Student: The target is a GTP pyrophosphokinase from Bacillus: MTKEIVQIVKEEIKKAEGYPLLQKAIQIAFEAHEGQTDKGGNPYILHPLHVMNQLEMIDEKIVGVLHDTKEDAGLTDEFFRSEGFPERIIQGIDSVTRRHDETYMGFIKRSSKDKLGHKVKKEDILHNMDSSRIPVITEEHVSLQKRYQKGLDFLNQAEGMKLE

The starting binder is a nanobody: DVQLVESGGGLVQPGGSLRLSCAASGFTFSINSMGWFRQAPGKEREFIGAIVWRNGRTFYAVSVKGRFTISRDNSKNTLYLQMNSLRPEDTAVYYCAAAVRLEGTGAPRNYWGQGTLVTVSS

This is the structural model for those sequences.
């Protein structure tokens, strides 16, 4: 924990003034990811905040900032319901939470079918592909880039099909 | 196999206190979180509270915030629920749940105990 991270989260909550569910979502994500770091050693909360800030609609931002809390902290649909999140938000979070036994491409396909999940998953993949977050490029990183590229290609193609 | 065993339920008068325990056993996996749920007769299961195992942060349902306290013993993978200022509407079967990460998966799998009955009655 650092004073700098607490200040960043406070600023994001202040920017969300007028949107109490978004403010709550940011606070939940901060608490859920406290003490977690990414592969680059950065505080993990910076990733959900980044994804949130790439999205325009409030519902998208809420799903974006919460998108890893089921996977990484074991939070549940029942918890989100008890906090007052509507079912469309809970469904959005679920759509971007990989299930046990689900293949990666099966997961991407399922995410793409939810309007909130599609947009959130796309920004999640883009941020995961950002090599500037990793100080040393490894064989693992290169392998993950290929998988992320396949997922991104699928999401982009699905967008084109929806226009038809 | 992950097993969750709740204990400590019983009969208590309104305004009283009770402490529940949940021991997790039979596992080779990491625990992401543990929590308490309850189910009154004829009602859906209700979230009570949870603890994120990595950092000890707790989350509570509004209905119990300030009255119930979750704590843990990491060395024994045991979860506790301290229930104070009990009310008749707290009468329910209380369940322990754990989100345990299985190797090679994205999301943790949820495991549930068999429950322990708490009755709050004058």
């Amino acid at each position: 924990m650092t004073k700098e991270i607490v200040q960043i989260v406070k600023e994001e909550i202040k920017k969300a003034e007028g949107y109490p569910l978004l403010q709550k979502a940011i606070q939940i994500a901060f608490e859920a990811h406290e003490g977690q770091t990414d592969k680059g050693g950065n505080p993990y909360i910076l990733h959900p905040l980044h994804v949130m800030n790439q999205l325009e609609m409030i519902d998208e931002k809420i799903v974006g900032v919460l998108h890893d809390t089921k996977e990484d902290a074991g939070l549940t649909d029942e918890f989100f319901r008890s906090e007052g999140f509507p079912e469309r938000i809970i469904q959005g979070i679920d759509s971007v939470t990989r299930r046990h036994d689900e293949t990666y491409m099966g997961f991407i396909k399922r995410s793409s079918k939810d309007k909130l999940g599609h947009k959130v998953k796309k920004e999640d993949i883009l941020h995961n592909m950002d090599s500037s977050r990793i100080p040393v490029i490894t064989e693992e990183h290169v392998s993950l880039q290929k998988r992320y590229q396949k997922g991104l290609d699928f999401l982009n193609q699905a967008e084109g099909m929806k226009l038809e | 196999d992950v097993q969750l065993v709740e204990s400590g339920g019983g009969l208590v008068q309104p305004g009283g206190s009770l402490r529940l325990s949940c021991a997790a056993s039979g596992f080779t996996f990491s625990i992401n979180s543990m929590g308490w749920f309850r189910q009154a007769p004829g009602k859906e299961r209700e979230f009570i509270g949870a603890i994120v195992w990595r950092n000890g942060r707790t989350f509570y349902a509004v209905s119990v915030k300030g009255r119930f306290t979750i704590s843990r013993d990491n060395s024994k993978n045991t979860l506790y629920l301290q229930m104070n200022s009990l009310r008749p509407e707290d009468t329910a079967v209380y369940y322990c749940a754990a989100a345990v990460r299985l190797e090679g998966t994205g999301a943790p799998r949820n495991y549930w105990g068999q429950g322990t009955l708490v009755t709050v009655s004058s």

Where do they meet?

Tutor: The target offers helices bearing acidic Glu31, Glu71, Asp72 and Glu78 and nonpolar Ile28 and Phe79, plus loops around Glu34, Gly74 and His100. The nanobody uses its three CDR loops and some framework; its numbering is sequential, not an antibody scheme. All structures and binding effects here are predictions, not experimental findings.

Student: In the binder's CDR3, Pro108 rests on target Glu71, Arg109 hydrogen-bonds to target His100, and Leu102 has no steady partner. Does L102V+P108Y+R109H make this binder stickier?

Tutor: No, it is predicted to be less sticky. Val102 and His109 lie against target His100, and Tyr108 against target Lys70 and Thr97. This packing may not repay the lost contacts, but no single change can be blamed.

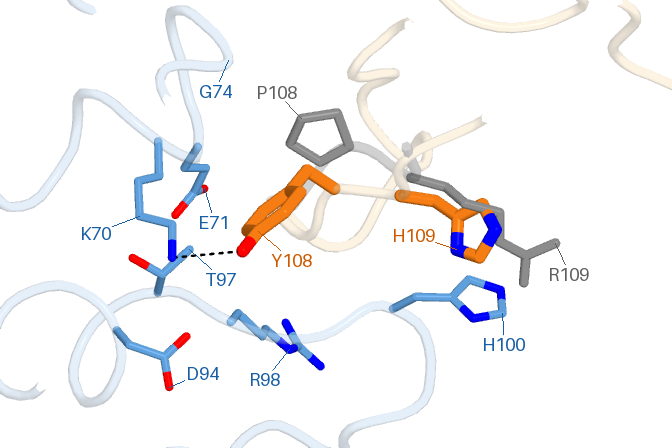
P108Y and R109H near target Lys70, Glu71, Thr97 and His100, with old side chains gray, new ones orange and target residues blue. Dashes in these pictures mark polar contacts in a single prediction; the text counts only contacts that most of the models share.

Student: Binder Arg54, in CDR2, hydrogen-bonds to target Gln36 and the backbone of Ala32 and Asp72. Would R54N+L102N be a stronger or a weaker candidate?

Tutor: Weaker, the predictions suggest. Asn54 only grazes target Gln36, and binder position 102 still lacks a partner. Asparagine is probably too short to make arginine's hydrogen bonds.

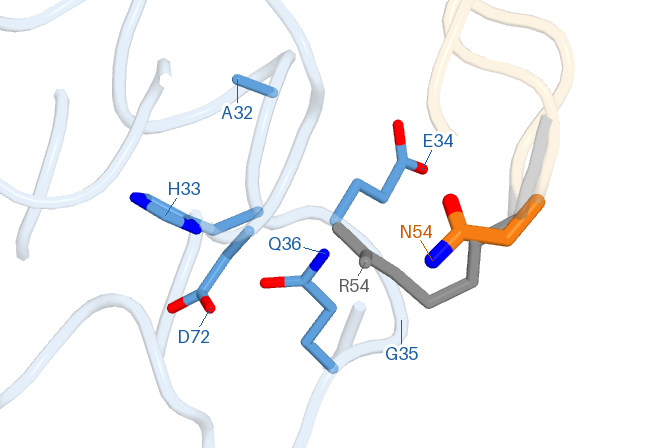
R54N beside target Ala32, Gln36 and Asp72.

Student: Binder Phe59, also in CDR2, sits against target Ile28, Glu31, Leu75 and Phe79. Is R54L+F59I+P108Y predicted to be the better binder?

Tutor: No, predicted far worse, with no reliable placement on the target and so no contacts to read. Leucine cannot donate arginine's side-chain hydrogen bonds, and isoleucine may cover the nonpolar patch poorly.

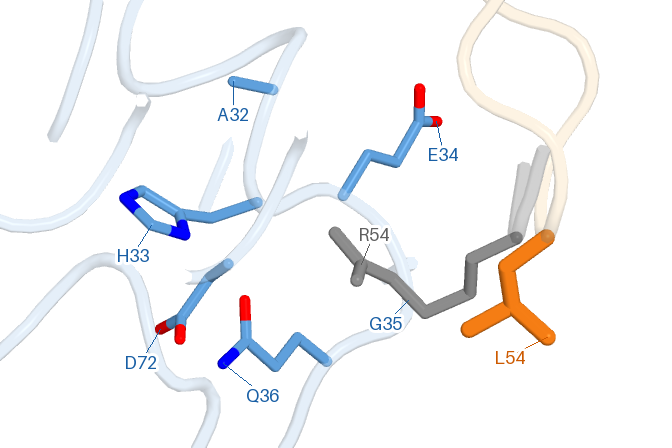
R54L overlaid on the working design's pose, near target Ala32, Gln36 and Asp72.

Student: In CDR2, Arg57 forms salt bridges with target Glu31 and Glu34, while CDR3's Thr105 brushes target His100. Does R57Y+F59S+T105Y make the binder stickier?

Tutor: No, far less sticky in the predictions, and its position becomes uncertain. Removing both a charge that complements the acids and a large nonpolar ring is a plausible cause.

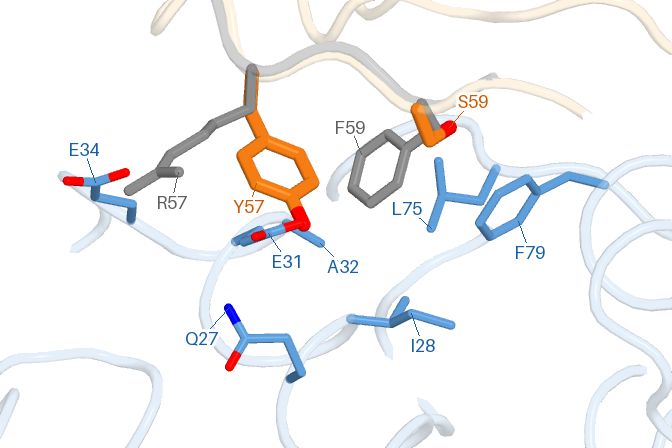
F59S and R57Y placed on the working design's pose, near target Ile28, Glu31, Glu34 and Phe79.

Student: F59N+L102S+R109L replaces that ring, the binder's unengaged Leu102 and its arginine at target His100. Stronger candidate or weaker?

Tutor: Much weaker, as modelled, with no dependable complex. Small, polar asparagine probably suits the patch around target Leu75 poorly, though the other changes may contribute.

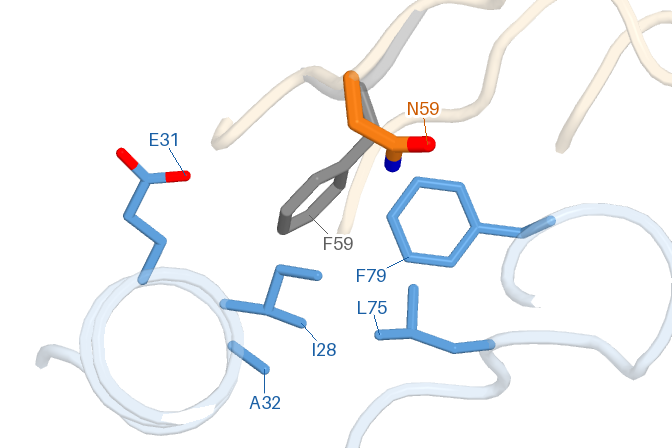
F59N on the working design's pose, facing target Ile28, Leu75 and Phe79.

Student: R54Y alone replaces the arginine that bonds to target Ala32, Gln36 and Asp72. Is this mutant predicted to bind better?

Tutor: No, predicted far worse, without a trustworthy pose. This isolates binder position 54. Tyrosine is large, but apparently cannot substitute for a flexible, positive side chain that donates hydrogen bonds to backbone oxygens.

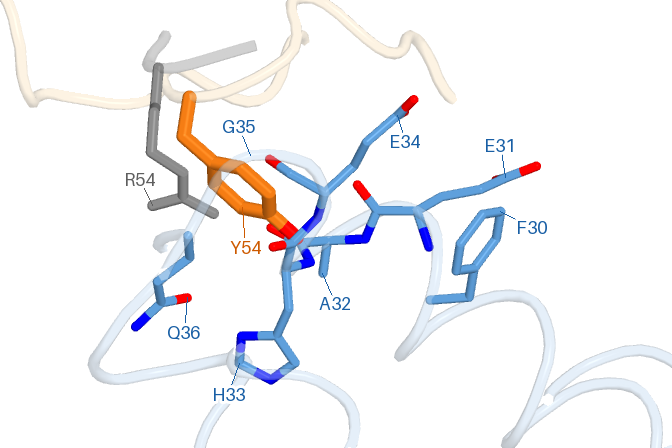
R54Y superimposed on the working design's pose, beside the target stretch from Phe30 to Gln36.

Student: Asn32 in CDR1 hydrogen-bonds to the backbone of target Glu71, and Ala107 in CDR3 pairs backbone to backbone with target Arg98. Does N32H+R54L+A107R make the binder stickier?

Tutor: No, it is expected to be much less sticky, and no clear binding arrangement emerges. Losing binder Arg54 could be enough, so this says little about the other changes.

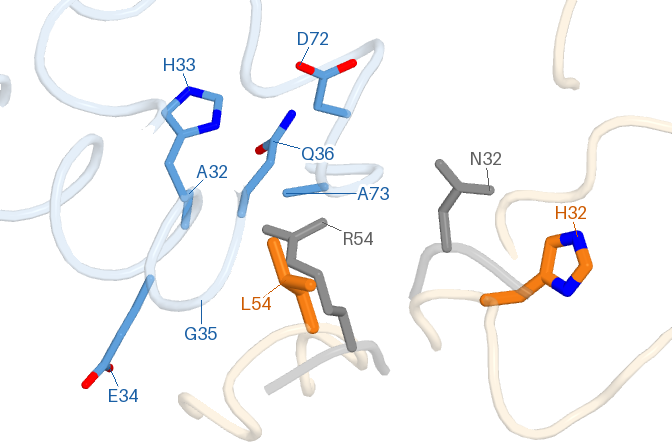
R54L and N32H on the working design's pose, near target Ala32, Gln36, Asp72 and Ala73.

Student: P108S+R109E alters the binder residues touching target Glu71 and His100. Would it be stronger or weaker?

Tutor: Neither; it is predicted to be about equivalent, and is not kept. Ser108 just brushes target Lys70 and Glu109 target His100, while binder Asn32 gains packing against target Ala73 and Gly74. Either the old contacts matter little or this gain offsets them.

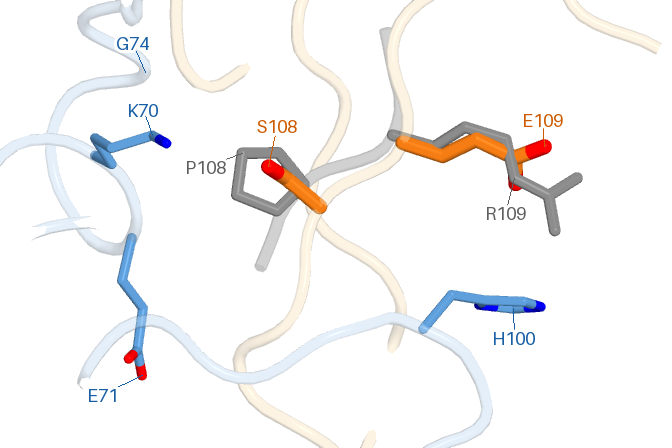
P108S and R109E near target Lys70, Glu71, Gly74 and His100.

Student: Asn55 in CDR2 hydrogen-bonds to the target backbone at Glu31 and Glu34. Is N55T+F59G+P108G, which also removes the ring and the proline, predicted to be better?

Tutor: No, predicted far worse, with no settled placement. Glycine at binder position 59 would leave the nonpolar patch uncovered, and threonine may miss asparagine's bonds, but these effects cannot be separated.

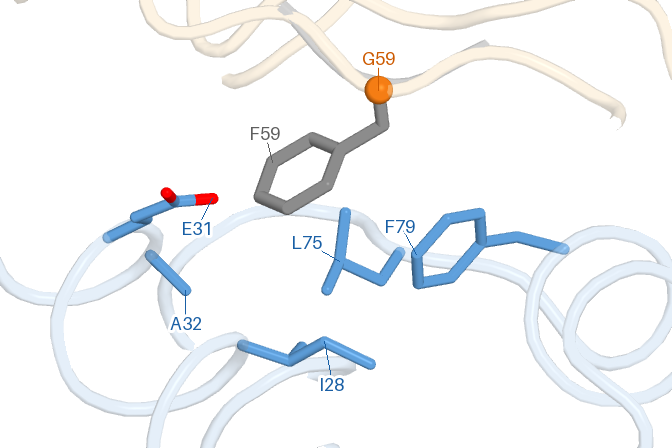
F59G overlaid on the working design's pose, opposite target Ile28, Leu75 and Phe79.

Student: Arg101 in CDR3 makes a salt bridge with target Asp72 and a hydrogen bond to the backbone of target Glu71. Does R101Y make the binder stickier?

Tutor: No, far less sticky by prediction, and the complex is no longer well defined. This lone change suggests that the acidic spot needs arginine's charge or hydrogen-bonding geometry.

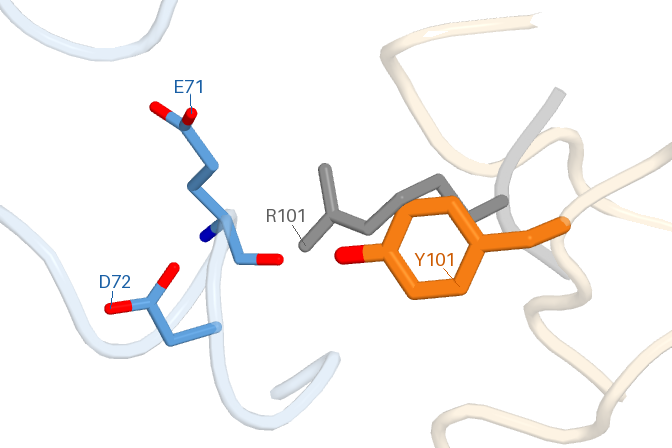
R101Y on the working design's pose, beside target Glu71 and Asp72.

Student: Ser33 in CDR1 hydrogen-bonds to the backbone of target Gly74. Would S33D+R57L, also replacing the arginine at target Glu31 and Glu34, be stronger or weaker?

Tutor: Much weaker, as computed, with no credible pose. Adding a negative charge while removing a positive one probably suits this acidic surface badly. The starting sequence remains the working design.

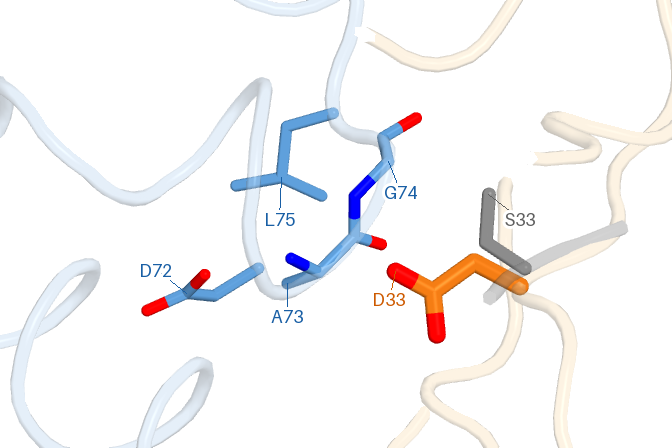
S33D placed on the working design's pose, near target Asp72, Ala73 and Gly74.

Student: Gly106 in CDR3 skims target Glu71 and Arg98, and binder Arg109 bonds to target His100. Is G106K+R109Y predicted to be the better binder?

Tutor: Yes, predicted better, and it becomes the working design. Lys106 forms a salt bridge with target Glu71. Tyr109 hydrogen-bonds to the backbone of target Gly74 and lies against it and Thr76. Either the charge pairing or the ring's fit could explain the gain.

Elsewhere, binder Phe47, Phe59 and Val62 pick up target Thr76, Ala32 and Ser82 respectively, while binder Ser33 lets go of target Gly74, and binder Phe37 of target Glu78.

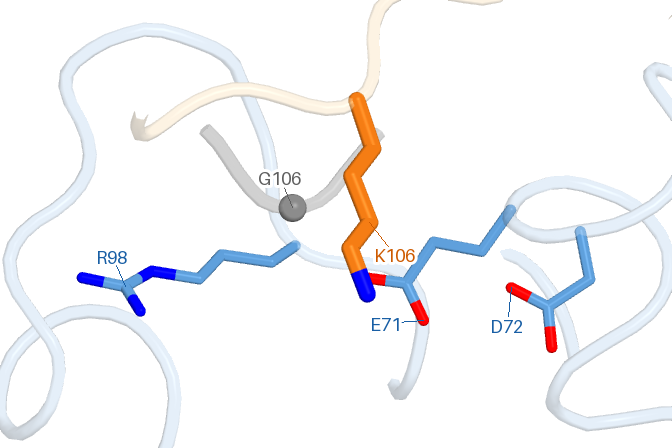
G106K near target Glu71, Asp72 and Arg98.

Student: Binder Asn55 still bonds to target Glu31 and Glu34, and Phe59 covers the nonpolar patch. Does adding N55F+F59Y make the binder stickier?

Tutor: No, it is predicted to be far less sticky and cannot be placed reliably. Phenylalanine lacks asparagine's hydrogen-bonding amide, and tyrosine may push a hydroxyl into nonpolar surroundings. Either could be responsible.

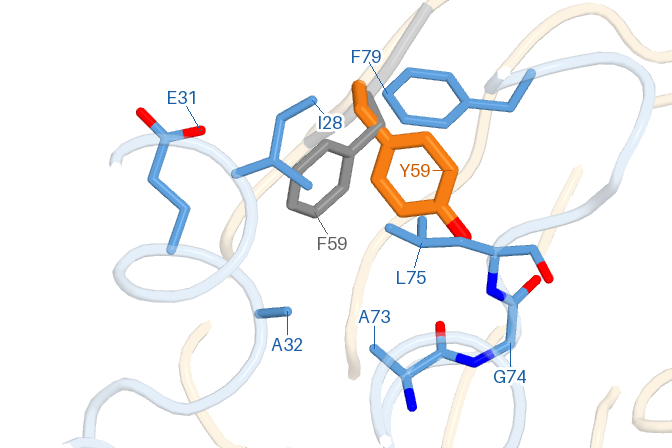
F59Y superimposed on the working design's pose, among target Ile28, Ala32, Leu75 and Phe79.

Student: In the working design, Ser33 now hydrogen-bonds to the backbone of target Ala73. Would S33A be a stronger or a weaker candidate?

Tutor: Stronger, according to the predictions, so it is carried forward. Ala33 nestles against target Ala73, although binder Phe59 loses target Ile28 and framework Lys65 loses a salt bridge with target Glu83. A methyl group may suit this spot because it is easier to bury than a hydroxyl.

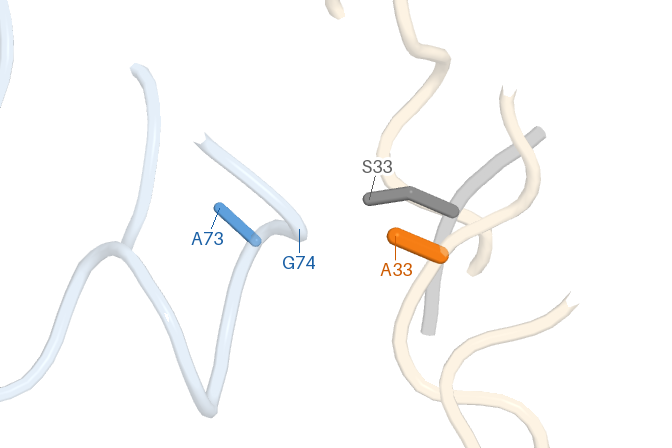
S33A beside target Ala73 and Gly74.

Student: Phe29 in CDR1 and Glu103 in CDR3 have no lasting target contact, and binder Ala107 now only grazes target Arg98 and His100. Is F29S+E103S+A107T predicted to be better?

Tutor: Yes, predicted better, and it is kept. Ser103 brushes target His100, while Ser29 and Thr107 have no steady partners. Binder Phe59 regains target Ile28 and binder Pro108 meets target Gly74, but binder Asn32 and Lys106 lose packing against target Asp72 and Glu71 respectively. These contacts do not clearly explain the gain, though shedding a negative charge near an acidic site may help.

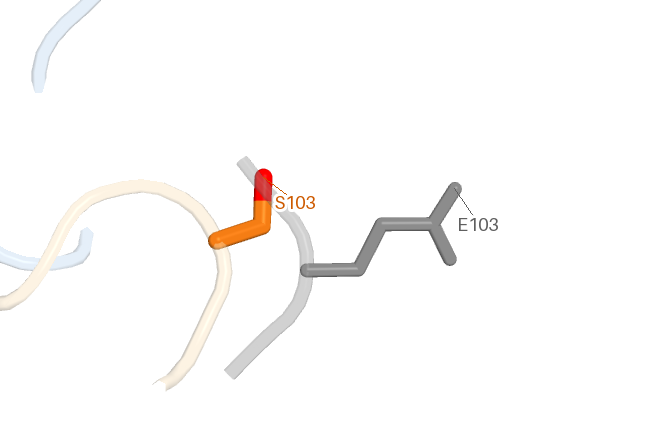
E103S, with the earlier binder laid onto the new pose and no target residue close enough to draw.

Student: Which design comes out best overall?

Tutor: The one carrying F29S+S33A+E103S+G106K+A107T+R109Y: DVQLVESGGGLVQPGGSLRLSCAASGFTSSINAMGWFRQAPGKEREFIGAIVWRNGRTFYAVSVKGRFTISRDNSKNTLYLQMNSLRPEDTAVYYCAAAVRLSGTKTPYNYWGQGTLVTVSS

It is predicted to bind far better than the start, and its interface is modelled with confidence.

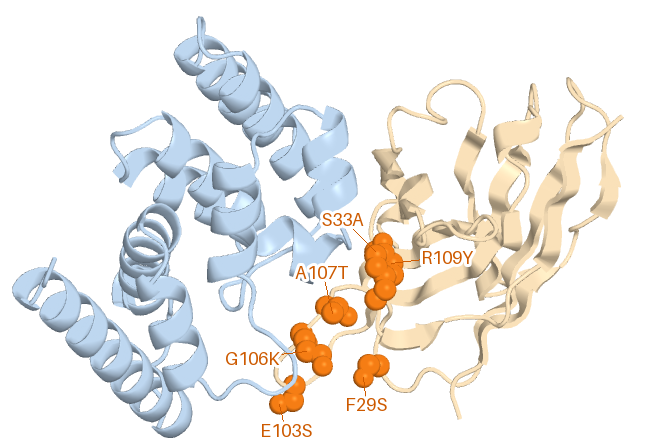
The final complex, with the target pale blue, the binder pale orange and side chains that differ from the start as orange spheres.

Student: So what does this target want from a binder?

Tutor: The predictions favor keeping the binder's CDR2: long, positive Arg54 and polar Asn55 bonding to the target backbone around Glu31 to Glu34, Arg57 pairing with those acids, and aromatic Phe59 covering target Ile28, Leu75 and Phe79. Of these, only Arg54 is changed on its own. They also favor keeping Arg101 in CDR3, although it is not among the final design's contacts.

Around target Ala73, Gly74 and Thr76, they favor a small nonpolar alanine at binder position 33 and a hydrogen-bonding tyrosine ring at 109, with framework Phe47 packing alongside. Tyr109 shares its credit with Lys106, which ends up against target Arg99 instead of Glu71.

They disfavor tyrosine at binder positions 54 and 101, and combinations that replace Phe59 or strip CDR2 of its positive charges and hydrogen-bond donors.